# Shaping a minibinder against an HNH nuclease domain

An arginine on one of the target's strands offers a binder two kinds of chemistry: a greasy stem to lean on and a charged tip that donates hydrogen bonds. The target is an HNH nuclease domain-containing protein from Cloacibacterium, possibly just one domain of it, and our design is a helical, 80-residue minibinder. None of these binders has been made or assayed, so every structure and every effect on binding is a prediction.

Here is the target: MMKEFRYHPEIEGLKINEDGSEIFLNDQRVEIVERPDKFKHIYYKNKIVSISRLILECWVGMPPEPKLIAKHKDLDQSNFHYTNLEWGTRGGNPQFPTKLTKEQELEIIEKYKSGVSLNKLHQEYSIAVTTVKKVIKRYENR

And here is the starting binder: SEPLFARIRQVILKIMQQGDYAALDEFIDFLNEATPDEIDRLIDFLEENDFAAVLGDEEDAEGMLEWLRGVVRYKRRAMQ

Predicted starting complex, target first:
Amino acid sequence: MMKEFRYHPEIEGLKINEDGSEIFLNDQRVEIVERPDKFKHIYYKNKIVSISRLILECWVGMPPEPKLIAKHKDLDQSNFHYTNLEWGTRGGNPQFPTKLTKEQELEIIEKYKSGVSLNKLHQEYSIAVTTVKKVIKRYENR
Amino acid sequence: SEPLFARIRQVILKIMQQGDYAALDEFIDFLNEATPDEIDRLIDFLEENDFAAVLGDEEDAEGMLEWLRGVVRYKRRAMQ
């Protein structure tokens, strides 16, 4: 029944539960601000502080290197449980391959022309739907 | 117009149109490090420009603009 909270190693009196749904500072509840695209933050001492970073800092540890960001392990950007978060670099997301071969691009175009959906192509080639759209757009803008 | 605010416009467009989280981190770092003068100029810039027209029919444009104005005004109040 009880929710577990862990204290921030550097922000005295700040604690957060395992999915960041509740935050307390010196036993006072802190309001969580949510953007339409599910990004969440709090206000703290004249700063905007990301919820995903606070969860990692409290439940996993401070970033081992500077300039790391909090990344979601799955594609569900609304899943803030600390087991779904990790420190990582900007870009370099292994869920979205950075490069298609020329042959793969041609295969995507031919399959698209034959009626294969963007979602199936996204899944088949393990690339973002936006990457599939870019491949098709380049072909159509010839 | 000023180079800083031309850059801020492009960052906002990238965040809203493409979901570019690196651009979001950069904007938040700017807000957290900005001087009171820079924040006041940003507020004036946001009030003088129609970002809804620039963003067009982006699904969350109005909500994102509301968020943007909120964080900027918070920064101003916390500095004054």

That arginine is the target's R35, and the binder's L24, M64 and W67 gather around it. Binder helix 2 also rests I28 and L31 on target I48, while helix 5 runs along target H41, Y43 and N46. Each candidate swaps residues in the binder and is compared with the parent sequence, the best design so far.

## 1. L24N

We begin with L24N, in helix 2, and it outperforms the start in silico by a wide margin. Leucine simply lies against target R35, whereas asparagine hydrogen-bonds to it, so a polar partner plausibly suits this arginine better. The pose also moves: binder Y21 reaches target H72 and binder D25 meets target I69, while binder K75 loosens against target N46. This becomes the parent sequence.

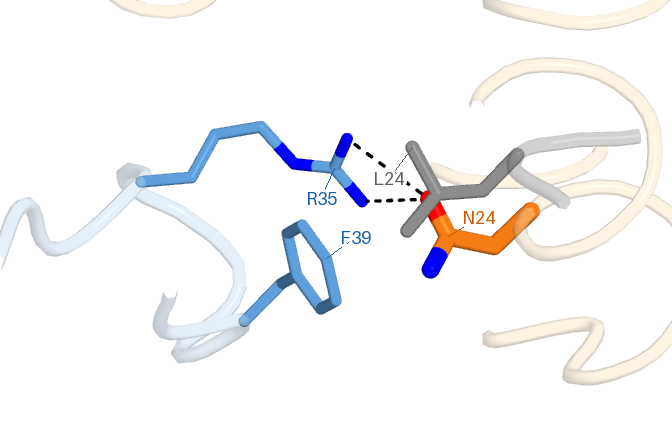
L24N beside target R35 and F39, with the old side chain gray, the new one orange and the target's residues blue. Here and below, any dashes link polar atoms that lie close in one sampled model; the discussion ignores those that don't recur across predictions.

## 2. Y21A and W67Y

The next candidate pairs Y21A with W67Y and is expected to hurt binding badly. In helix 2, alanine gives up tyrosine's contact with target H72 and its hydrogen bond to target Q77. In helix 5, the new tyrosine keeps tryptophan's partners, target R35 and H41. That makes position 21 the likelier cause, though the swaps come together and the pose shifts.

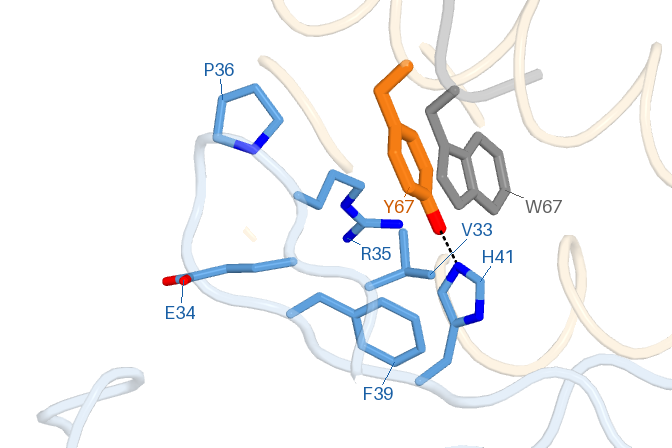
W67Y among target R35, F39 and H41.

## 3. I15F, V71T and A78V

With I15F, V71T and A78V, the design underperforms in silico. Binder position 15 stays at the fringe, and 78 stays against target N46. Threonine at 71, valine's polar look-alike, holds target I48 but lets go of target Y43. As the pose shifts, binder D25 also loses its salt bridge to target R90. Either loss could contribute.

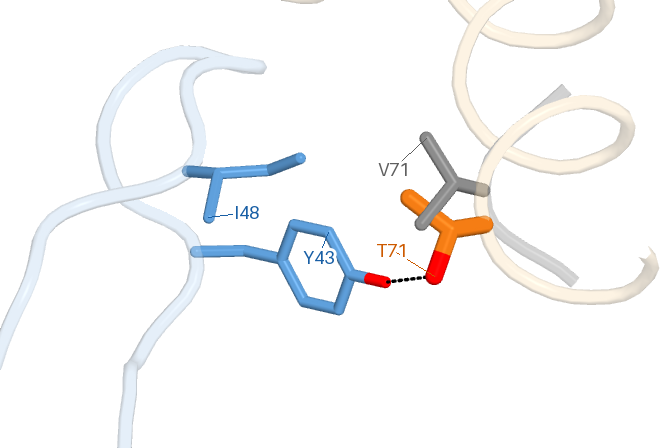
V71T with target Y43 and I48, the old binder laid onto the new pose.

## 4. V71E and K75R

Staying in helix 5, V71E with K75R is expected to hurt a great deal. Glutamate gains a hydrogen bond to target Y43, and arginine keeps lysine's bond to the backbone of target N46. But a charge now sits against the hydrophobic target I48, which may be costly. In the altered pose, helix 2 loses contacts with target H72, R90 and I48.

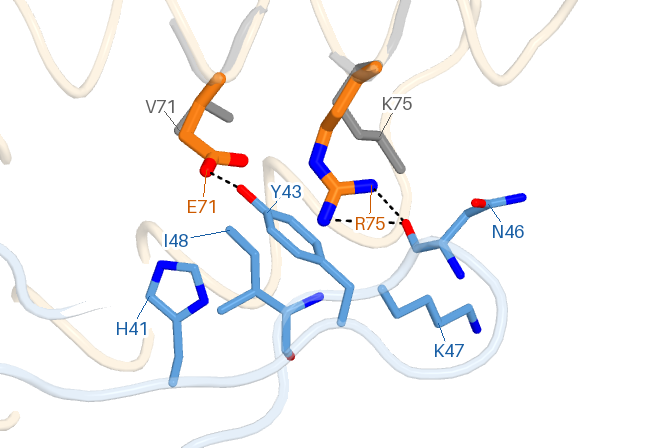
V71E and K75R near target Y43, N46 and I48, the old binder laid onto the new pose.

## 5. I28A and M64F

Combining I28A with M64F gives a candidate that underperforms in silico. Binder I28 lies across target F39 and I48, and alanine is too short to hold either. Phenylalanine at 64 keeps target R35 but leaves target P36, and the salt bridges from binder D25 and D29 to target R90 disappear. Uncovering the hydrophobic patch is a plausible cost, though it is not isolated here.

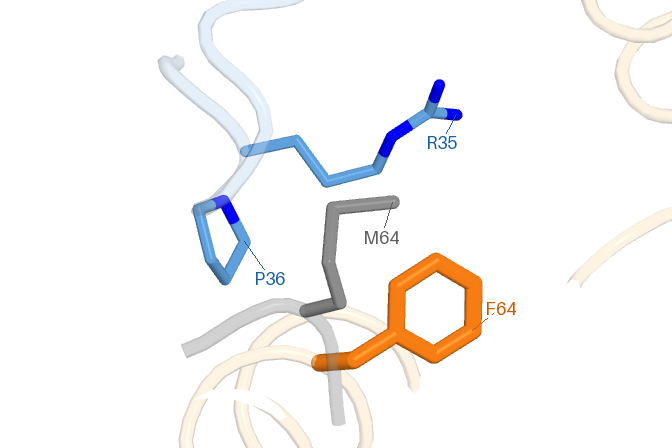
M64F by target R35 and P36, the old binder laid onto the new pose.

## 6. Y21E, D25E and D29E

Now Y21E, D25E and D29E line helix 2 with glutamates, and the candidate outperforms its parent in silico. Where tyrosine rested on target H72, binder E21 hydrogen-bonds to its backbone and side chain, and lies against target K71 and Q77. Binder E25 moves its salt bridge from target R90 to R53, while E29 keeps R90. The shifted pose brings helix 1 onto target F96 and the backbone of binder G19 to target Q77. Acids seem to suit this basic surface, and all three swaps carry forward.

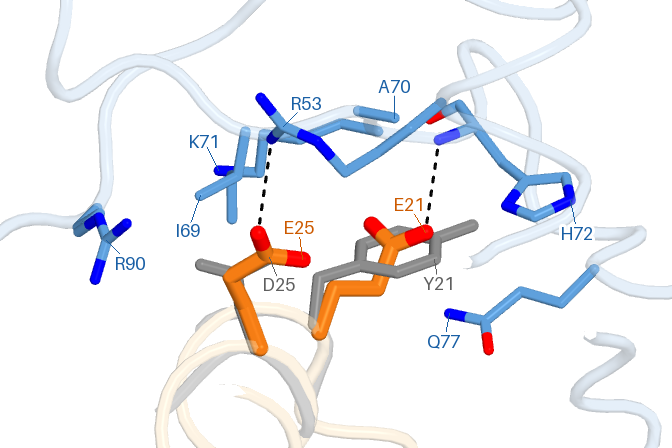
Y21E and D25E near target R53, K71, H72, Q77 and R90, the old binder laid onto the new pose.

## 7. R7Q, I28M and E33S

R7Q, I28M and E33S together leave predicted binding about level. Glutamine at 7 loses arginine's bond to the backbone of target Q95 but stays on target F96. Methionine at 28 keeps target F39 while releasing I48, and serine at 33 drops only a faint contact. These changes appear tolerable, and the parent sequence stays.

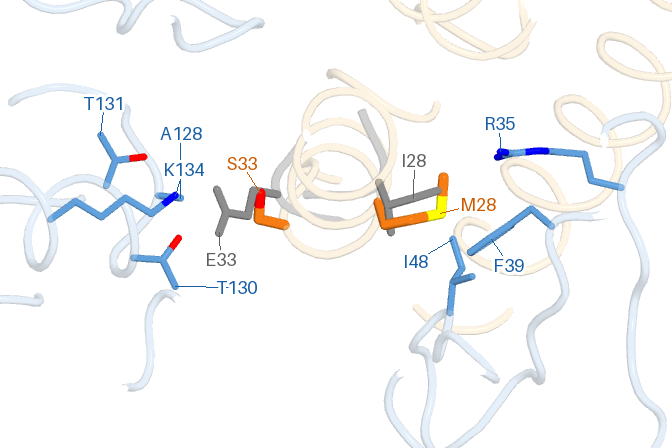
I28M and E33S, with target residues including F39, I48 and K134.

## 8. R9M and E25A

The pair R9M and E25A is expected to help. Position 9, in helix 1, has no lasting target contact before or after. Alanine at 25 surrenders the salt bridge to target R53 and merely grazes target I69 and R90. Perhaps the smaller residue lets the binder resettle: binder E33 now pairs with target K47 and binder W67 reaches target I48, as helix 1 loosens from target F96. We cannot divide the credit, and both swaps enter the parent sequence.

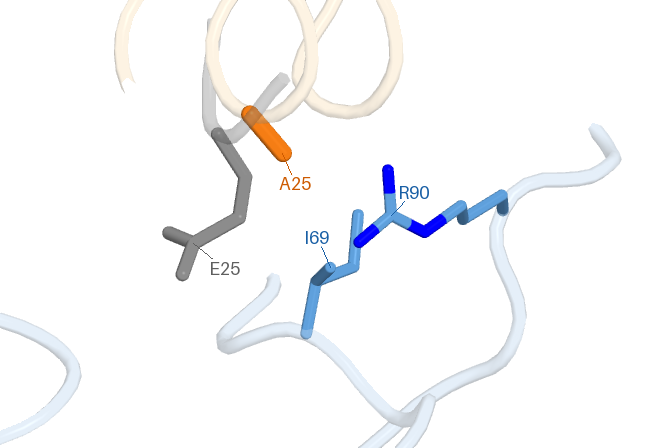
E25A beside target I69 and R90, the old binder laid onto the new pose.

## 9. E21D and I28R

E21D plus I28R underperforms severely in silico. The modelled complex is too uncertain for us to read new contacts. One swap shortens the acid that bonds to target H72; the other puts a long, charged side chain over target F39 and I48. Chemically, the second is the harsher change.

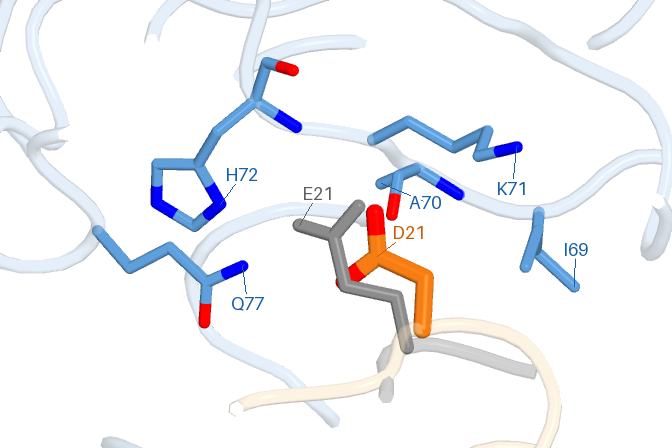
E21D near target K71, H72 and Q77, the variant laid onto the parent's pose.

## 10. E21Y

On its own, E21Y restores the original tyrosine and is expected to hurt sharply. The ring touches target K71 and P94 and hydrogen-bonds to target Q77 and the H72 backbone. Missing are glutamate's bond to the H72 side chain and binder G19's bond to Q77. We can infer that this corner favors a compact acid.

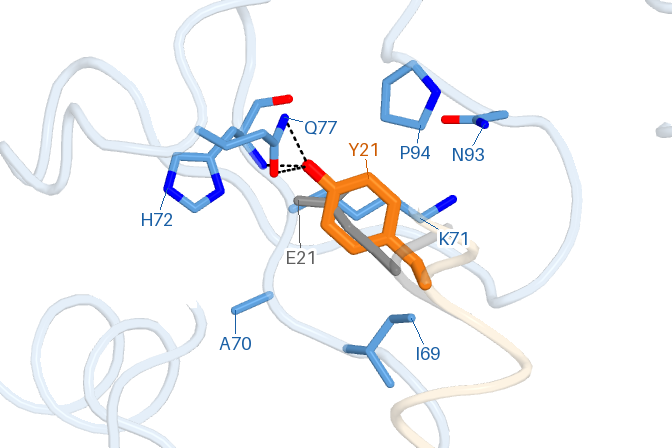
E21Y among target K71, H72, Q77 and P94.

## 11. E21D, N32S and Y74M

The candidate carrying E21D, N32S and Y74M underperforms in silico. Aspartate preserves the bonding to target H72. Serine at 32, however, loses asparagine's hold on target K47 and I48, including a backbone hydrogen bond. Methionine at 74 still touches target Y43 and N46 but has no hydroxyl to offer the N46 backbone. Those lost bonds, along with binder E33's lost salt bridge, may explain the drop.

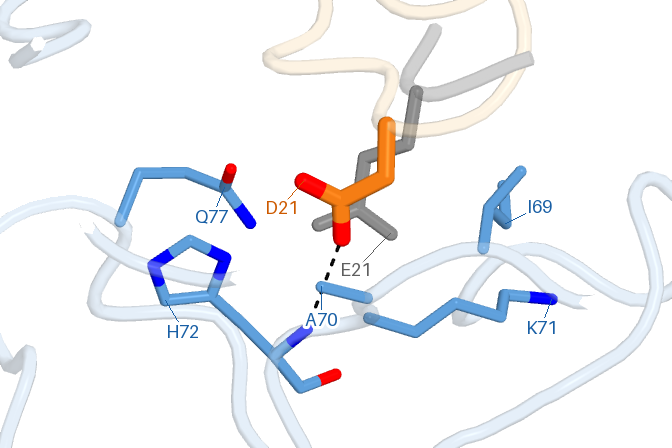
E21D next to target K71, H72 and Q77.

## 12. L13P, Q17Y and G63D

Taken together, L13P, Q17Y and G63D are expected to hurt heavily. No dependable pose emerges. In the parent, these positions at most brush the target, 17 at H122 and 63 at P36, so the old contacts explain little. Proline inside helix 1 could disrupt the binder's own fold.

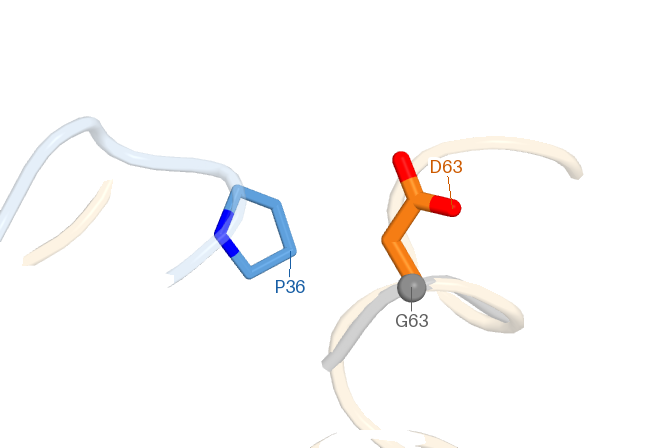
G63D near target P36, the variant laid onto the parent's pose.

## 13. A25G

Removing just a methyl group, A25G underperforms in silico. Alanine's light touch on target I69 and R90 is gone, and no other contact change stands out. Glycine favors helices much less than alanine does, so the cost may lie in a less stable helix 2.

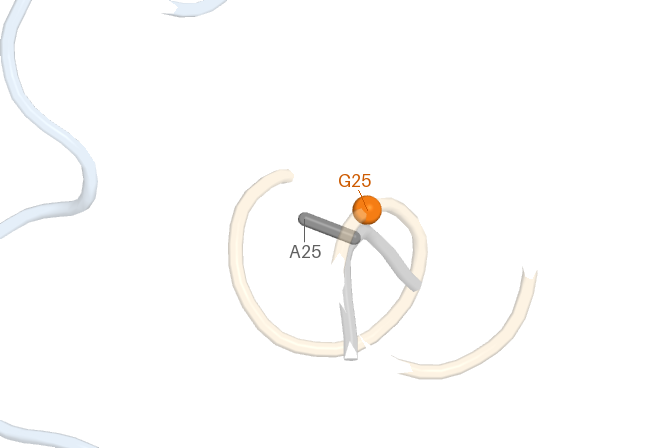
A25G, the old binder laid onto the new pose, with no target residue close enough to draw.

## 14. L31A

L31A is expected neither to help nor to hurt much. Leucine rests on target I48, which alanine hardly reaches. Binder E33 loses its salt bridge to target K47, while binder F27 finds target R35. Neighbors probably cover I48 well enough, and we keep the parent sequence.

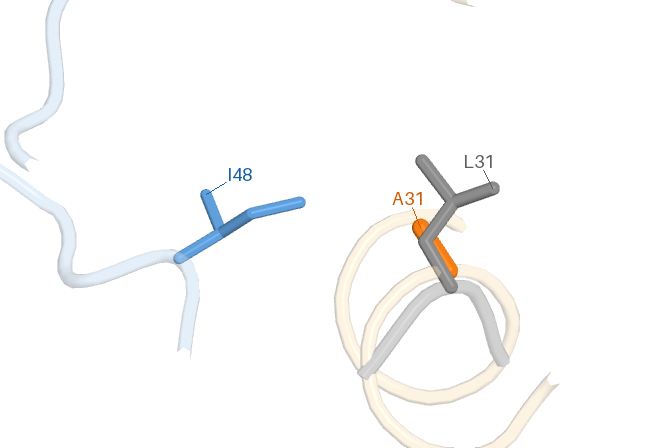
L31A opposite target I48.

## 15. A22V, I28L and D57L

Next, A22V, I28L and D57L jointly underperform in silico. Valine at 22 stays on target R90, leucine at 28 keeps target F39 and I48 and adds S50, and loop position 57 remains off the interface. The trouble may be the shifted pose, in which binder N32 and W67 slip off target I48 and binder Y74 loses its bond to the target's N46 backbone.

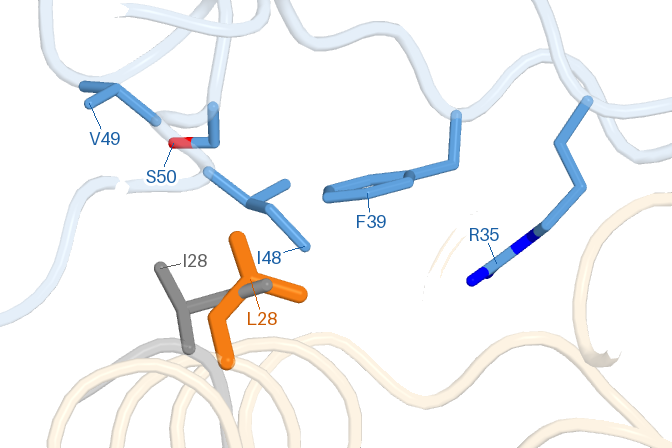
I28L among target F39, I48 and S50.

## 16. E21D

Alone, E21D performs on a par with the parent in silico, so glutamate stays. The shorter acid still lies against target K71 and bonds to the backbone and side chain of target H72. In hindsight, this points to I28R in candidate 9, and to N32S or Y74M in candidate 11.

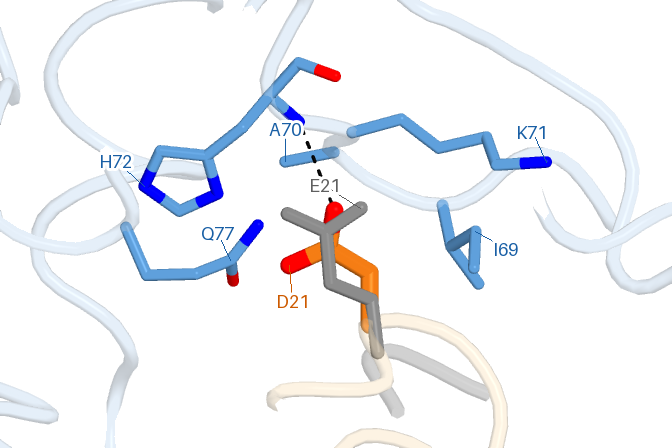
E21D facing target K71, H72 and Q77.

## 17. Q18T, G19V and N24E

The set Q18T, G19V and N24E is expected to hurt substantially. Position 18 stays peripheral, and glutamate at 24 turns the hydrogen bond with target R35 into a salt bridge. Valine replaces a loop glycine and presses on target F39 and Q77. Meanwhile binder I28 leaves F39 and binder M64 leaves R35. Crowding or loop strain may outweigh the new charge pair, but no swap is isolated.

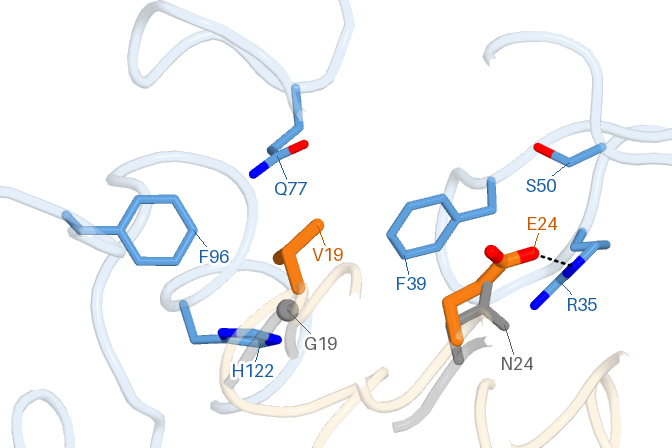
G19V and N24E near target R35, F39 and Q77.

## 18. E21R

Reversing a charge, E21R underperforms in silico. Arginine hydrogen-bonds to target Q77 but abandons K71 and H72, and binder G19 loses its bond to Q77 as the pose shifts. Like tyrosine, it is bulky and lacks the acid group that seems to suit this spot.

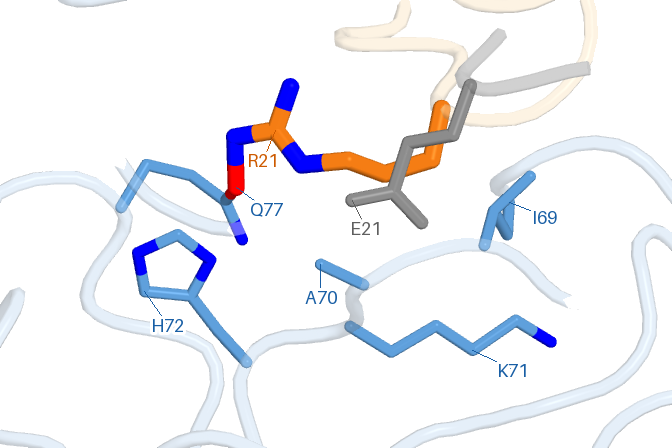
E21R near target K71, H72 and Q77.

## What the target asks of a binder

The best design overall is candidate 8, which far outperforms the start in silico and differs from it by R9M, Y21E, L24N, D25A and D29E.

Its sequence is: SEPLFARIMQVILKIMQQGDEAANAEFIEFLNEATPDEIDRLIDFLEENDFAAVLGDEEDAEGMLEWLRGVVRYKRRAMQ

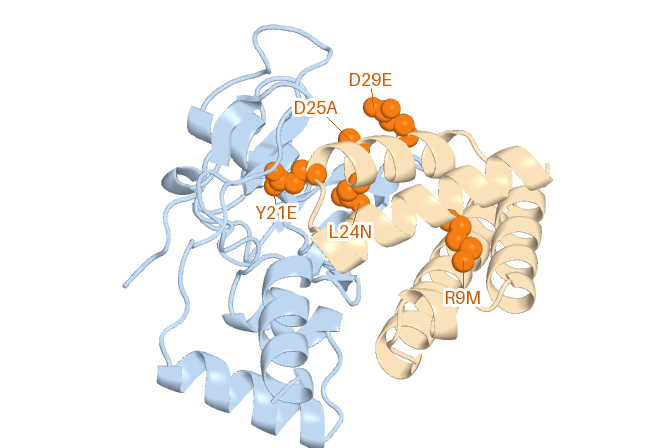
The final complex, with the target pale blue, the binder pale orange and side chains that differ from the start as orange spheres.

The predictions favor a binder anchored through helix 2. Single swaps give the clearest guidance: glutamate or aspartate at 21 to engage target K71 and H72, asparagine over leucine at 24 to meet target R35, and alanine over glycine at 25. Position 31 tolerates a smaller side chain.

Combined swaps and modelled contacts suggest the rest. They favor hydrophobic residues at 28, over target F39 and I48, and at 71, against I48; an acid at 29 for target R90; and an aromatic at 67 for target R35 and H41. Binder G19, N32 and Y74 look worth keeping for their hydrogen bonds to target Q77, I48 and N46, respectively.

The predictions argue against tyrosine or arginine at 21 and, less firmly, against charges facing the target's hydrophobic patch, bulk at 19 and proline within helix 1.